The target is a YdhG-like domain-containing protein from Campylobacterales. Its binding site spans several strands and neighbouring loops and helices, where aromatic and aliphatic side chains lie among polar groups and numerous lysines. The binder is a 65-residue minibinder that meets this surface mainly through its first helix and the loop that follows.

Target sequence: MKRTSFEKDINGEYAELFLSVRDFIKICIGNDVKEKYSENITTLYSKEGGFCYIKVKDDYIHIGWFRGRHIADKYNFLFGKGKTIRGQKIYKLDKIARDTIKYYVNKTLIFLFEYNGLKNLKNN

Starting binder sequence: DEDEDLEDEIFIAEVLMENGMEPRDLTEAEMDVLMATARRIGNNYPRELRAQMLMRALAEFRAAQ

Co-folded model of the target and the binder:
Amino acid sequence: MKRTSFEKDINGEYAELFLSVRDFIKICIGNDVKEKYSENITTLYSKEGGFCYIKVKDDYIHIGWFRGRHIADKYNFLFGKGKTIRGQKIYKLDKIARDTIKYYVNKTLIFLFEYNGLKNLKNN
Amino acid sequence: DEDEDLEDEIFIAEVLMENGMEPRDLTEAEMDVLMATARRIGNNYPRELRAQMLMRALAEFRAAQ
């Protein structure tokens, strides 16, 4: 029986960091956050849409911001060449990490609000 | 559609991870090939076959470089 990425991460060497990052992202989102588990990633979303995936990679938590291409990256922490997703590495949940995660959550919320509003207008 | 692109990119990321790779290890051109392939095949095939088609497309692109 295959384990989910979530089960691997919470039973691994960086479980404490993983859970603290996951919990902090959920606090920043502020709504009832739902989780989806696959063999490879843990996904965080709400009624507004998907925010990110998370997983342990090497010695850090990898956050894949789903709308990262559209976020103004004032901290210059985002990496990747995907069409939508950008990554962030969290080695420690210090003040800088918390500030940047909060910023990226807020920017994702703004994007999702505008995107959902535009889709509703097109459908009407 | 941004949602369709996101769903395709998530699927590509999962397939790469299943094959011991990470999305960040691909070039932009390689990612473009996978995105185009995912869009072309859509949901018209079982997941296992769609994953195999993605990895075949990547291998063929790399062989042609």

All structures and effects described here are computed predictions, and none has been measured in the laboratory. Each variant is built from and compared with the reference, which is the best design up to that point and initially the starting binder.

If E14→A were made in the binder's first helix, binding would be expected to suffer severely. In the reference, E14 forms a hydrogen bond with target S38 and rests against target N40 and I41. With alanine, the binder can no longer be placed reliably on the target. A methyl group has neither the reach nor the hydrogen-bond acceptors of glutamate, which probably leaves this target loop without a partner.

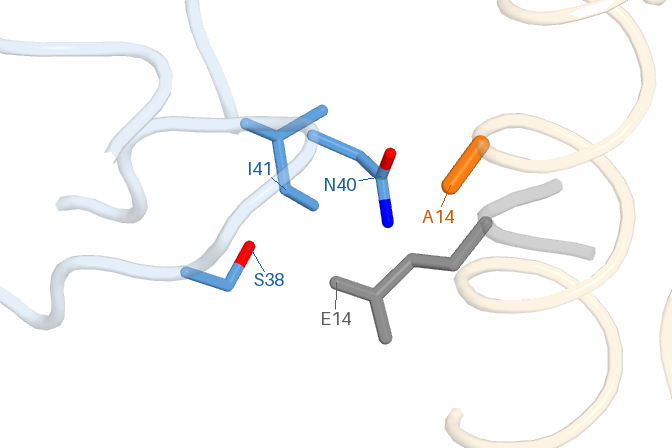
The binder's E14→A replacement, with the old side chain in gray, the new one in orange and target S38, N40 and I41 in blue. Each close-up shows one of several predicted models, with close polar atoms joined by dashes; the description keeps to bonds found in a majority of the models.

E18→F, one helical turn further along, appears to impair predicted binding. The glutamate lies near the like charge of target E39 but also forms a hydrogen bond with target N40, whereas phenylalanine only grazes both. Losing that bond may cost more than relieving the repulsion gains, even with new contacts from binder A13 to target Y53 and from binder E22 to target Y60. Binder E22 also comes close to the negative charge of target D58.

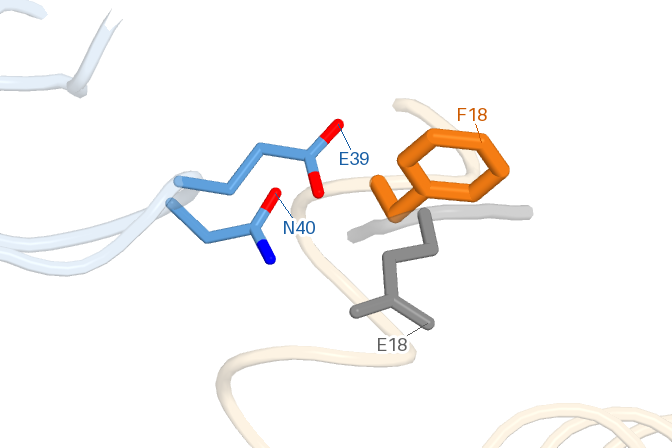
The binder's E18→F replacement beside target E39 and N40.

The binder bearing E9→D and E18→L, both in the first helix, is predicted to hold the target less well than the reference. Binder E9 accepts hydrogen bonds from the backbone of target K83, T84 and I85 and from the T84 side chain, and aspartate preserves these. Leucine touches target N40 but cannot form the hydrogen bond that E18 makes. That loss could explain the decline, although the shorter acid at position 9 may also contribute.

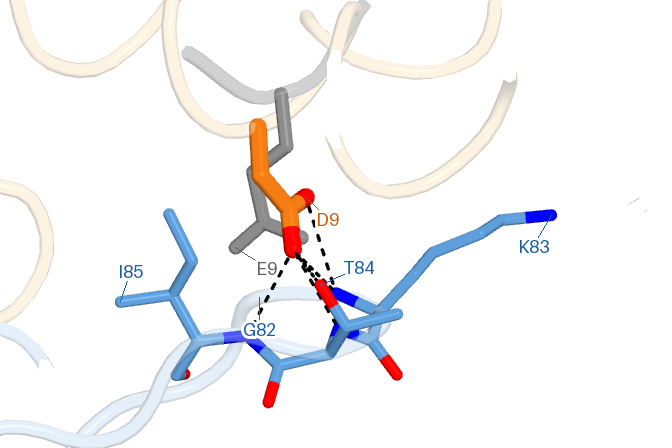
The binder's E9→D replacement with target G82, K83, T84 and I85.

If E9→L and E14→K were made together, predicted binding would be greatly compromised. The variant has no dependable modelled position on the target. It lacks both the carboxylate that engages the target backbone at K83 to I85 and the one that engages target S38. Neither new side chain can accept those hydrogen bonds, and their separate effects cannot be resolved here.

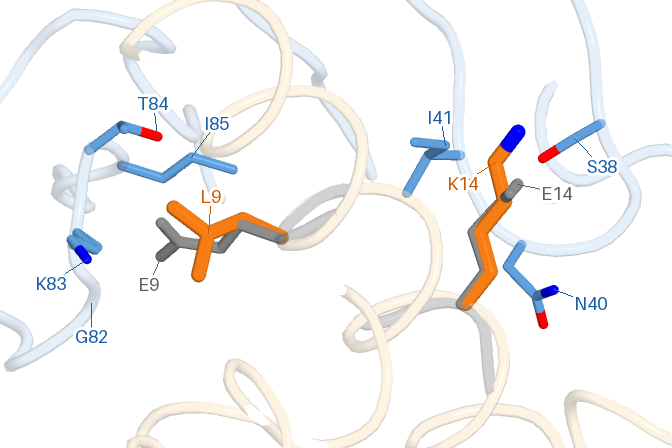
The E9→L and E14→K variant superimposed on the reference pose, with target S38, N40, I41 and G82 to I85.

D1→V, at the binder's amino terminus, appears to weaken modelled binding. The aspartate only brushes target Y115, and valine makes no persistent contact. However, neighbouring binder E2 loses its hydrogen bond and packing with target H70, suggesting an indirect effect on how the start of the helix is seated.

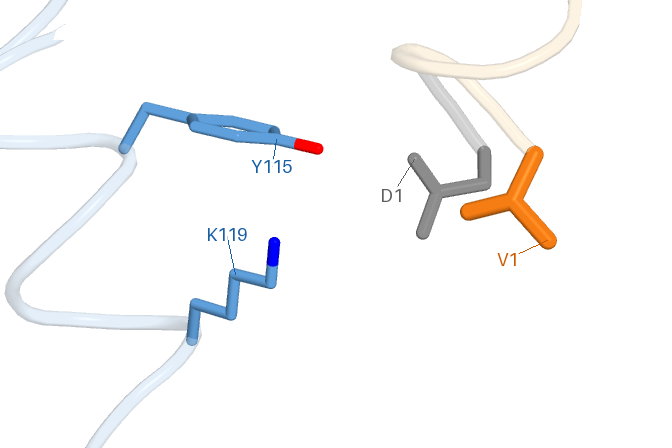
The binder's D1→V replacement near target Y115 and K119.

The variant bearing E9→I is expected to bind far more weakly than the reference, and its placement on the target is uncertain. Isoleucine offers nothing to the backbone amides of target K83, T84 and I85 or to the T84 hydroxyl. The loss of these hydrogen bonds is the likely cause, and it needs no accompanying change at binder position 14.

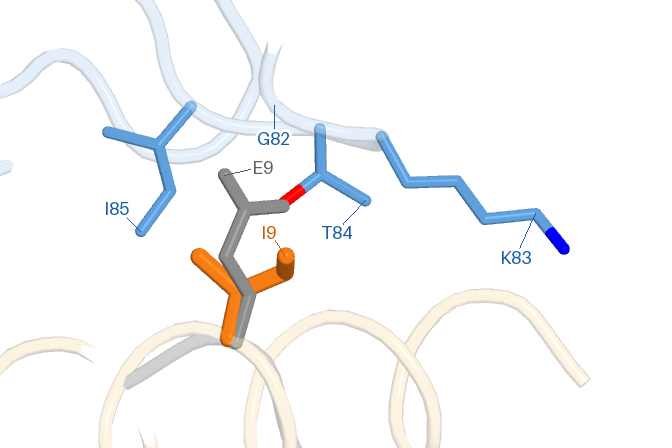
The E9→I variant superimposed on the reference pose, with target G82, K83, T84 and I85.

If M17→V were made in the first helix, predicted binding would be compromised. The long, flexible methionine lies across target N40, I41, Y53 and K55, whereas the valine variant yields no trustworthy bound arrangement. A short, branched side chain presumably cannot span this junction of loop and strand.

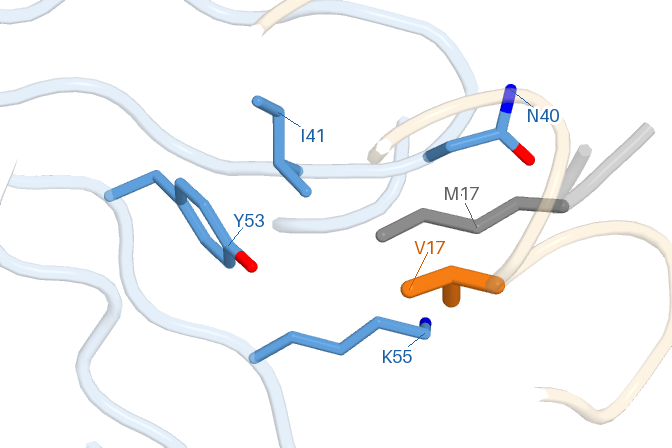
The binder's M17→V replacement with target N40, I41, Y53 and K55.

The pair E9→D and I10→Y appears to impair computed binding. Aspartate again keeps the hydrogen bonds to target K83, T84 and I85. Tyrosine retains the isoleucine's contact with target F66 and also reaches target I41, which binder E14 ceases to touch. Binder D5 gains a salt bridge to target K83. These contacts do not readily explain the decline, and neither replacement is tested alone.

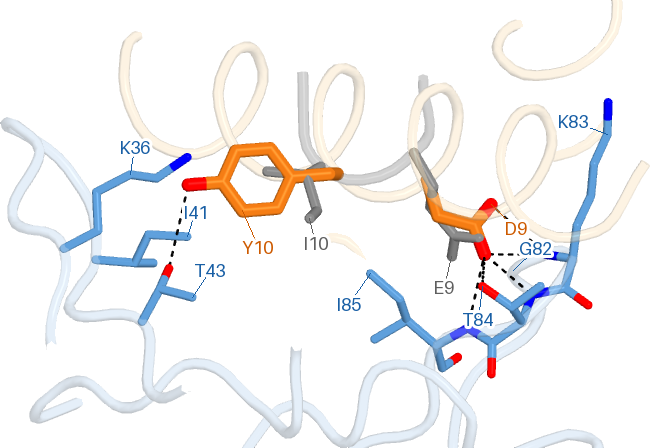
The binder's E9→D and I10→Y replacements with target K36, I41, T43 and G82 to I85.

The binder bearing E9→M is predicted to adhere much less well than the reference, with no reliable docking position. Methionine resembles glutamate in length and suits a helix, but it lacks the carboxylate that binds the target backbone at K83 to I85. Together with the isoleucine result, this implies that position 9 depends on hydrogen bonding more than on filling space.

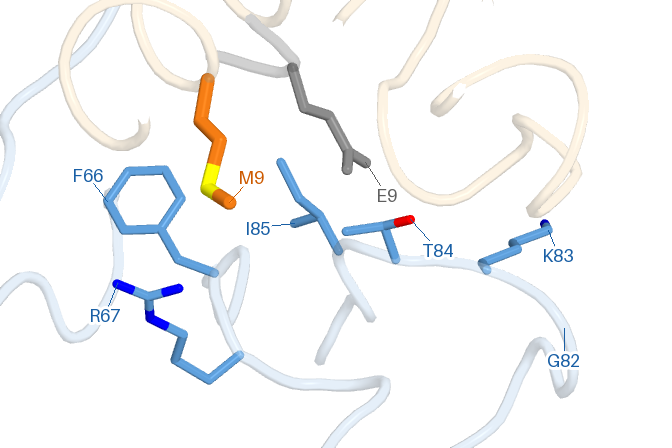
The binder's E9→M replacement with target F66, R67 and G82 to I85.

If D3→K and E14→R were introduced into the first helix, binding would be expected to fall sharply. In the reference, binder D3 forms salt bridges with target R67 and K119 and hydrogen bonds with target Y115. The variant cannot be positioned with confidence. Lysine would face like charges, and arginine would remove the acceptor for target S38, so either reversal could be harmful.

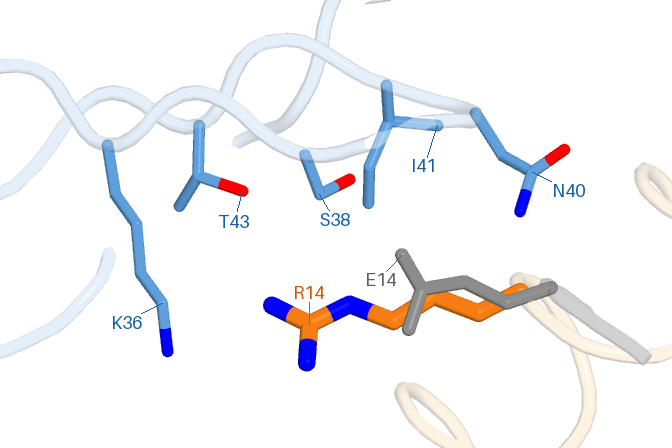
The binder's E14→R replacement with target K36, S38, N40, I41 and T43.

R24→E, in the loop after the first helix, appears to improve predicted binding. Arginine forms a hydrogen bond with target Y60 and leans on target F79, and glutamate keeps only the F79 contact. No new contact accounts for the gain, but an acid plausibly suits a surface carrying target K57 and K89 better than a base does. This variant becomes the reference.

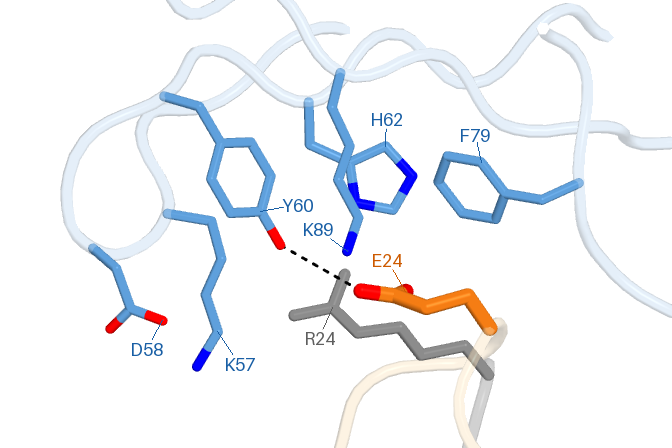
The binder's R24→E replacement with target K57, D58, Y60, H62, F79 and K89.

The binder bearing E14→H and, in the second helix, M31→Q is predicted to bind far less well than the new reference. Binder E14 normally engages target S38, N40 and I41, and binder M31 rests against target K81. The variant's placement is too uncertain to assign contacts. The alanine result suggests that losing E14 would suffice, leaving the effect of glutamine unknown.

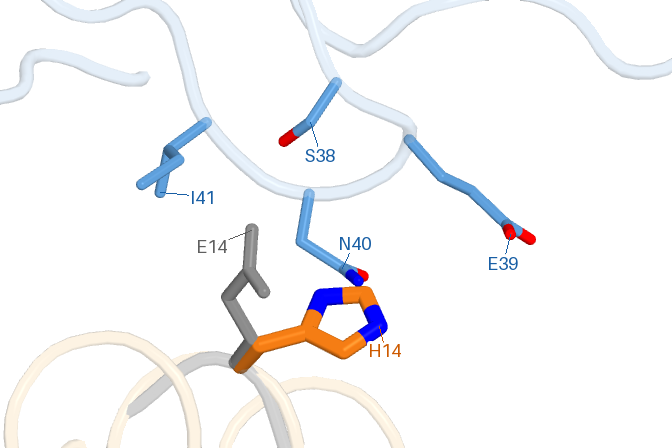
The E14→H replacement, with the variant superimposed on the reference pose beside target S38, E39, N40 and I41.

If L6→Q were made in the first helix, modelled binding would be badly compromised. Leucine sits against the hydrophobic target residues F66 and I85. Glutamine leaves them and forms a hydrogen bond with target R67. Elsewhere, binder E2 loses contact with target F111, binder E14 loses its bond to target S38, and binder E24 gains one to target Y53. These scattered changes suggest that the leucine helps hold the whole helix in register.

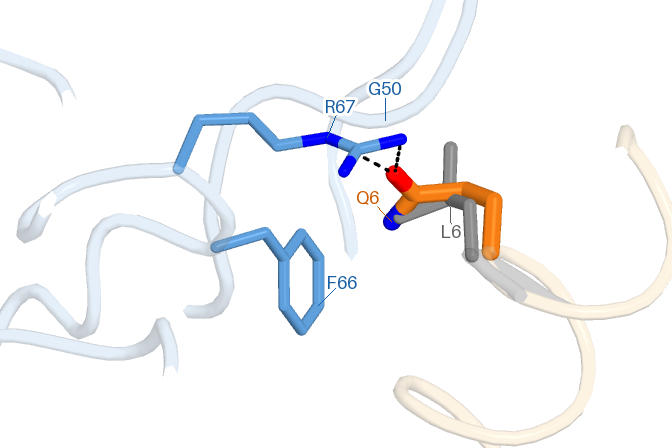
The L6→Q replacement, with the reference binder superimposed on the variant's pose beside target G50, F66 and R67.

D5→W, also in the first helix, appears to reduce predicted affinity. Both side chains lie against target K83, but tryptophan offers no complementary charge. Binder E22 also loses its salt bridge to target K57, while binder E2 gains contact with target T84. Weaker electrostatic attraction is a possible explanation.

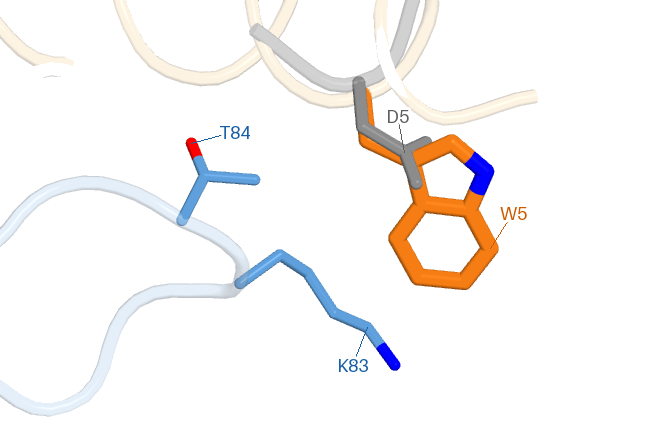
The binder's D5→W replacement beside target K83 and T84.

The binder bearing E18→F, now on the background containing E24, is expected to bind about as well as the reference. Phenylalanine gives up the hydrogen bond to target N40 but this time packs against that residue. Binder A13 gains contact with target Y53, and binder M17 exchanges target I41 for H62. This packing may offset the lost bond, so the cost of the replacement seems to depend on context. It is not carried forward.

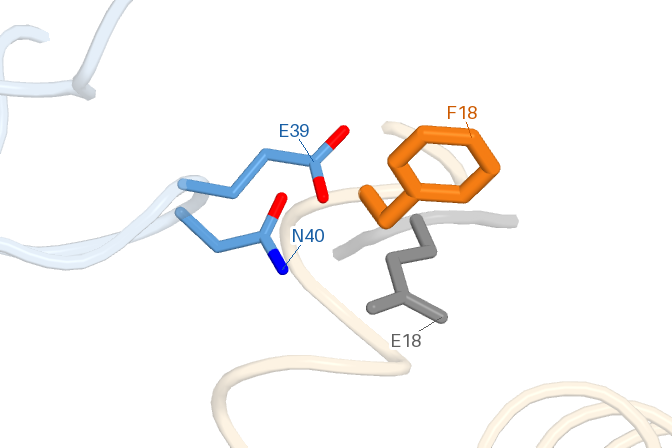
The binder's E18→F replacement with target E39 and N40.

If A13→I were made in the first helix, binding would be expected to improve. Alanine scarcely reaches target Y53, whereas isoleucine contacts both Y53 and I85 of the target, probably filling a hydrophobic gap between them. Contacts with target N40 shift toward binder E14 and M17. The gain comes despite lost salt bridges from binder E2 to target R67 and from binder E22 to target K57. The reference now carries both I13 and E24.

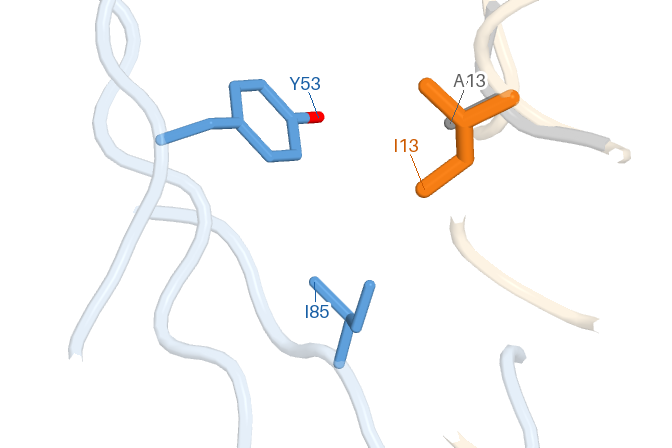
The binder's A13→I replacement with target Y53 and I85.

The loop pair E22→D and P23→F appears to strengthen predicted binding. Aspartate forms a salt bridge with target K57, which glutamate merely touches in the reference. Proline makes only glancing contact with target Y53, whereas phenylalanine settles against target H62, F79, G80 and R86. Binder E24 also gains a salt bridge to target K89, and binder M31 gains contact with target K81. Aromatic packing and better charge pairing may both contribute, but neither replacement can be credited alone. Both are retained.

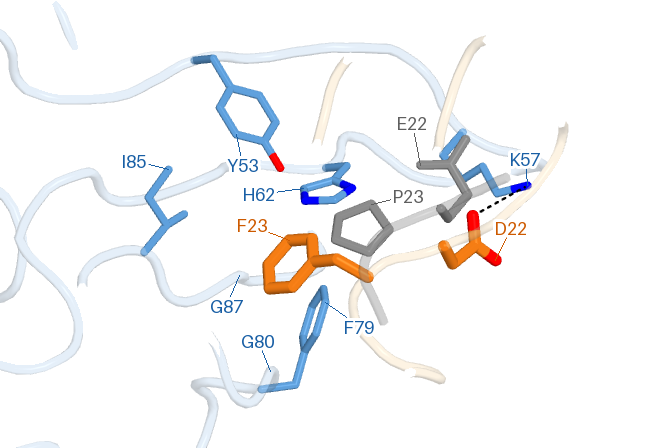
The binder's E22→D and P23→F replacements with target Y53, K57, H62, F79, G80, I85 and G87.

The best design overall combines A13→I, E22→D, P23→F and R24→E. It is predicted to bind far better than the starting binder, and its interface is modelled with confidence.

Final binder sequence: DEDEDLEDEIFIIEVLMENGMDFEDLTEAEMDVLMATARRIGNNYPRELRAQMLMRALAEFRAAQ

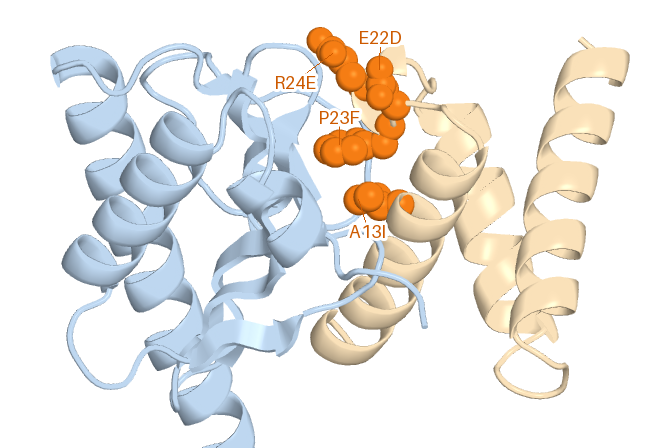
The whole final complex, with the target in pale blue, the binder in pale orange and side chains that differ from the start as orange spheres.

For this target, the predictions favor a helix anchored by two glutamates. Binder E9 accepts hydrogen bonds from the target backbone at K83 to I85, and binder E14 engages target S38. Aspartate preserves the bonds at position 9, although both variants containing it fare worse. Alongside these anchors, hydrophobic side chains of sufficient reach are preferred: binder L6 against target F66 and I85, binder I13 against target Y53 and I85, and binder M17 across target N40, I41, Y53 and K55.

Around this core, the predictions favor acids facing the target's basic residues, with binder D3 beside target R67 and K119, binder D22 beside target K57 and binder E24 beside target K89. The favored loop also places an aromatic ring at binder position 23 against target H62 and F79. Binder position 18 is more tolerant in some settings, but no hydrophobic replacement tried there brings a gain. The changes most strongly disfavored are removing the carboxylate at binder position 9 or 14 and making position 6 polar. Shortening binder M17 to valine, or exchanging binder D1 or D5 for a hydrophobic residue, carries a smaller but clear predicted cost.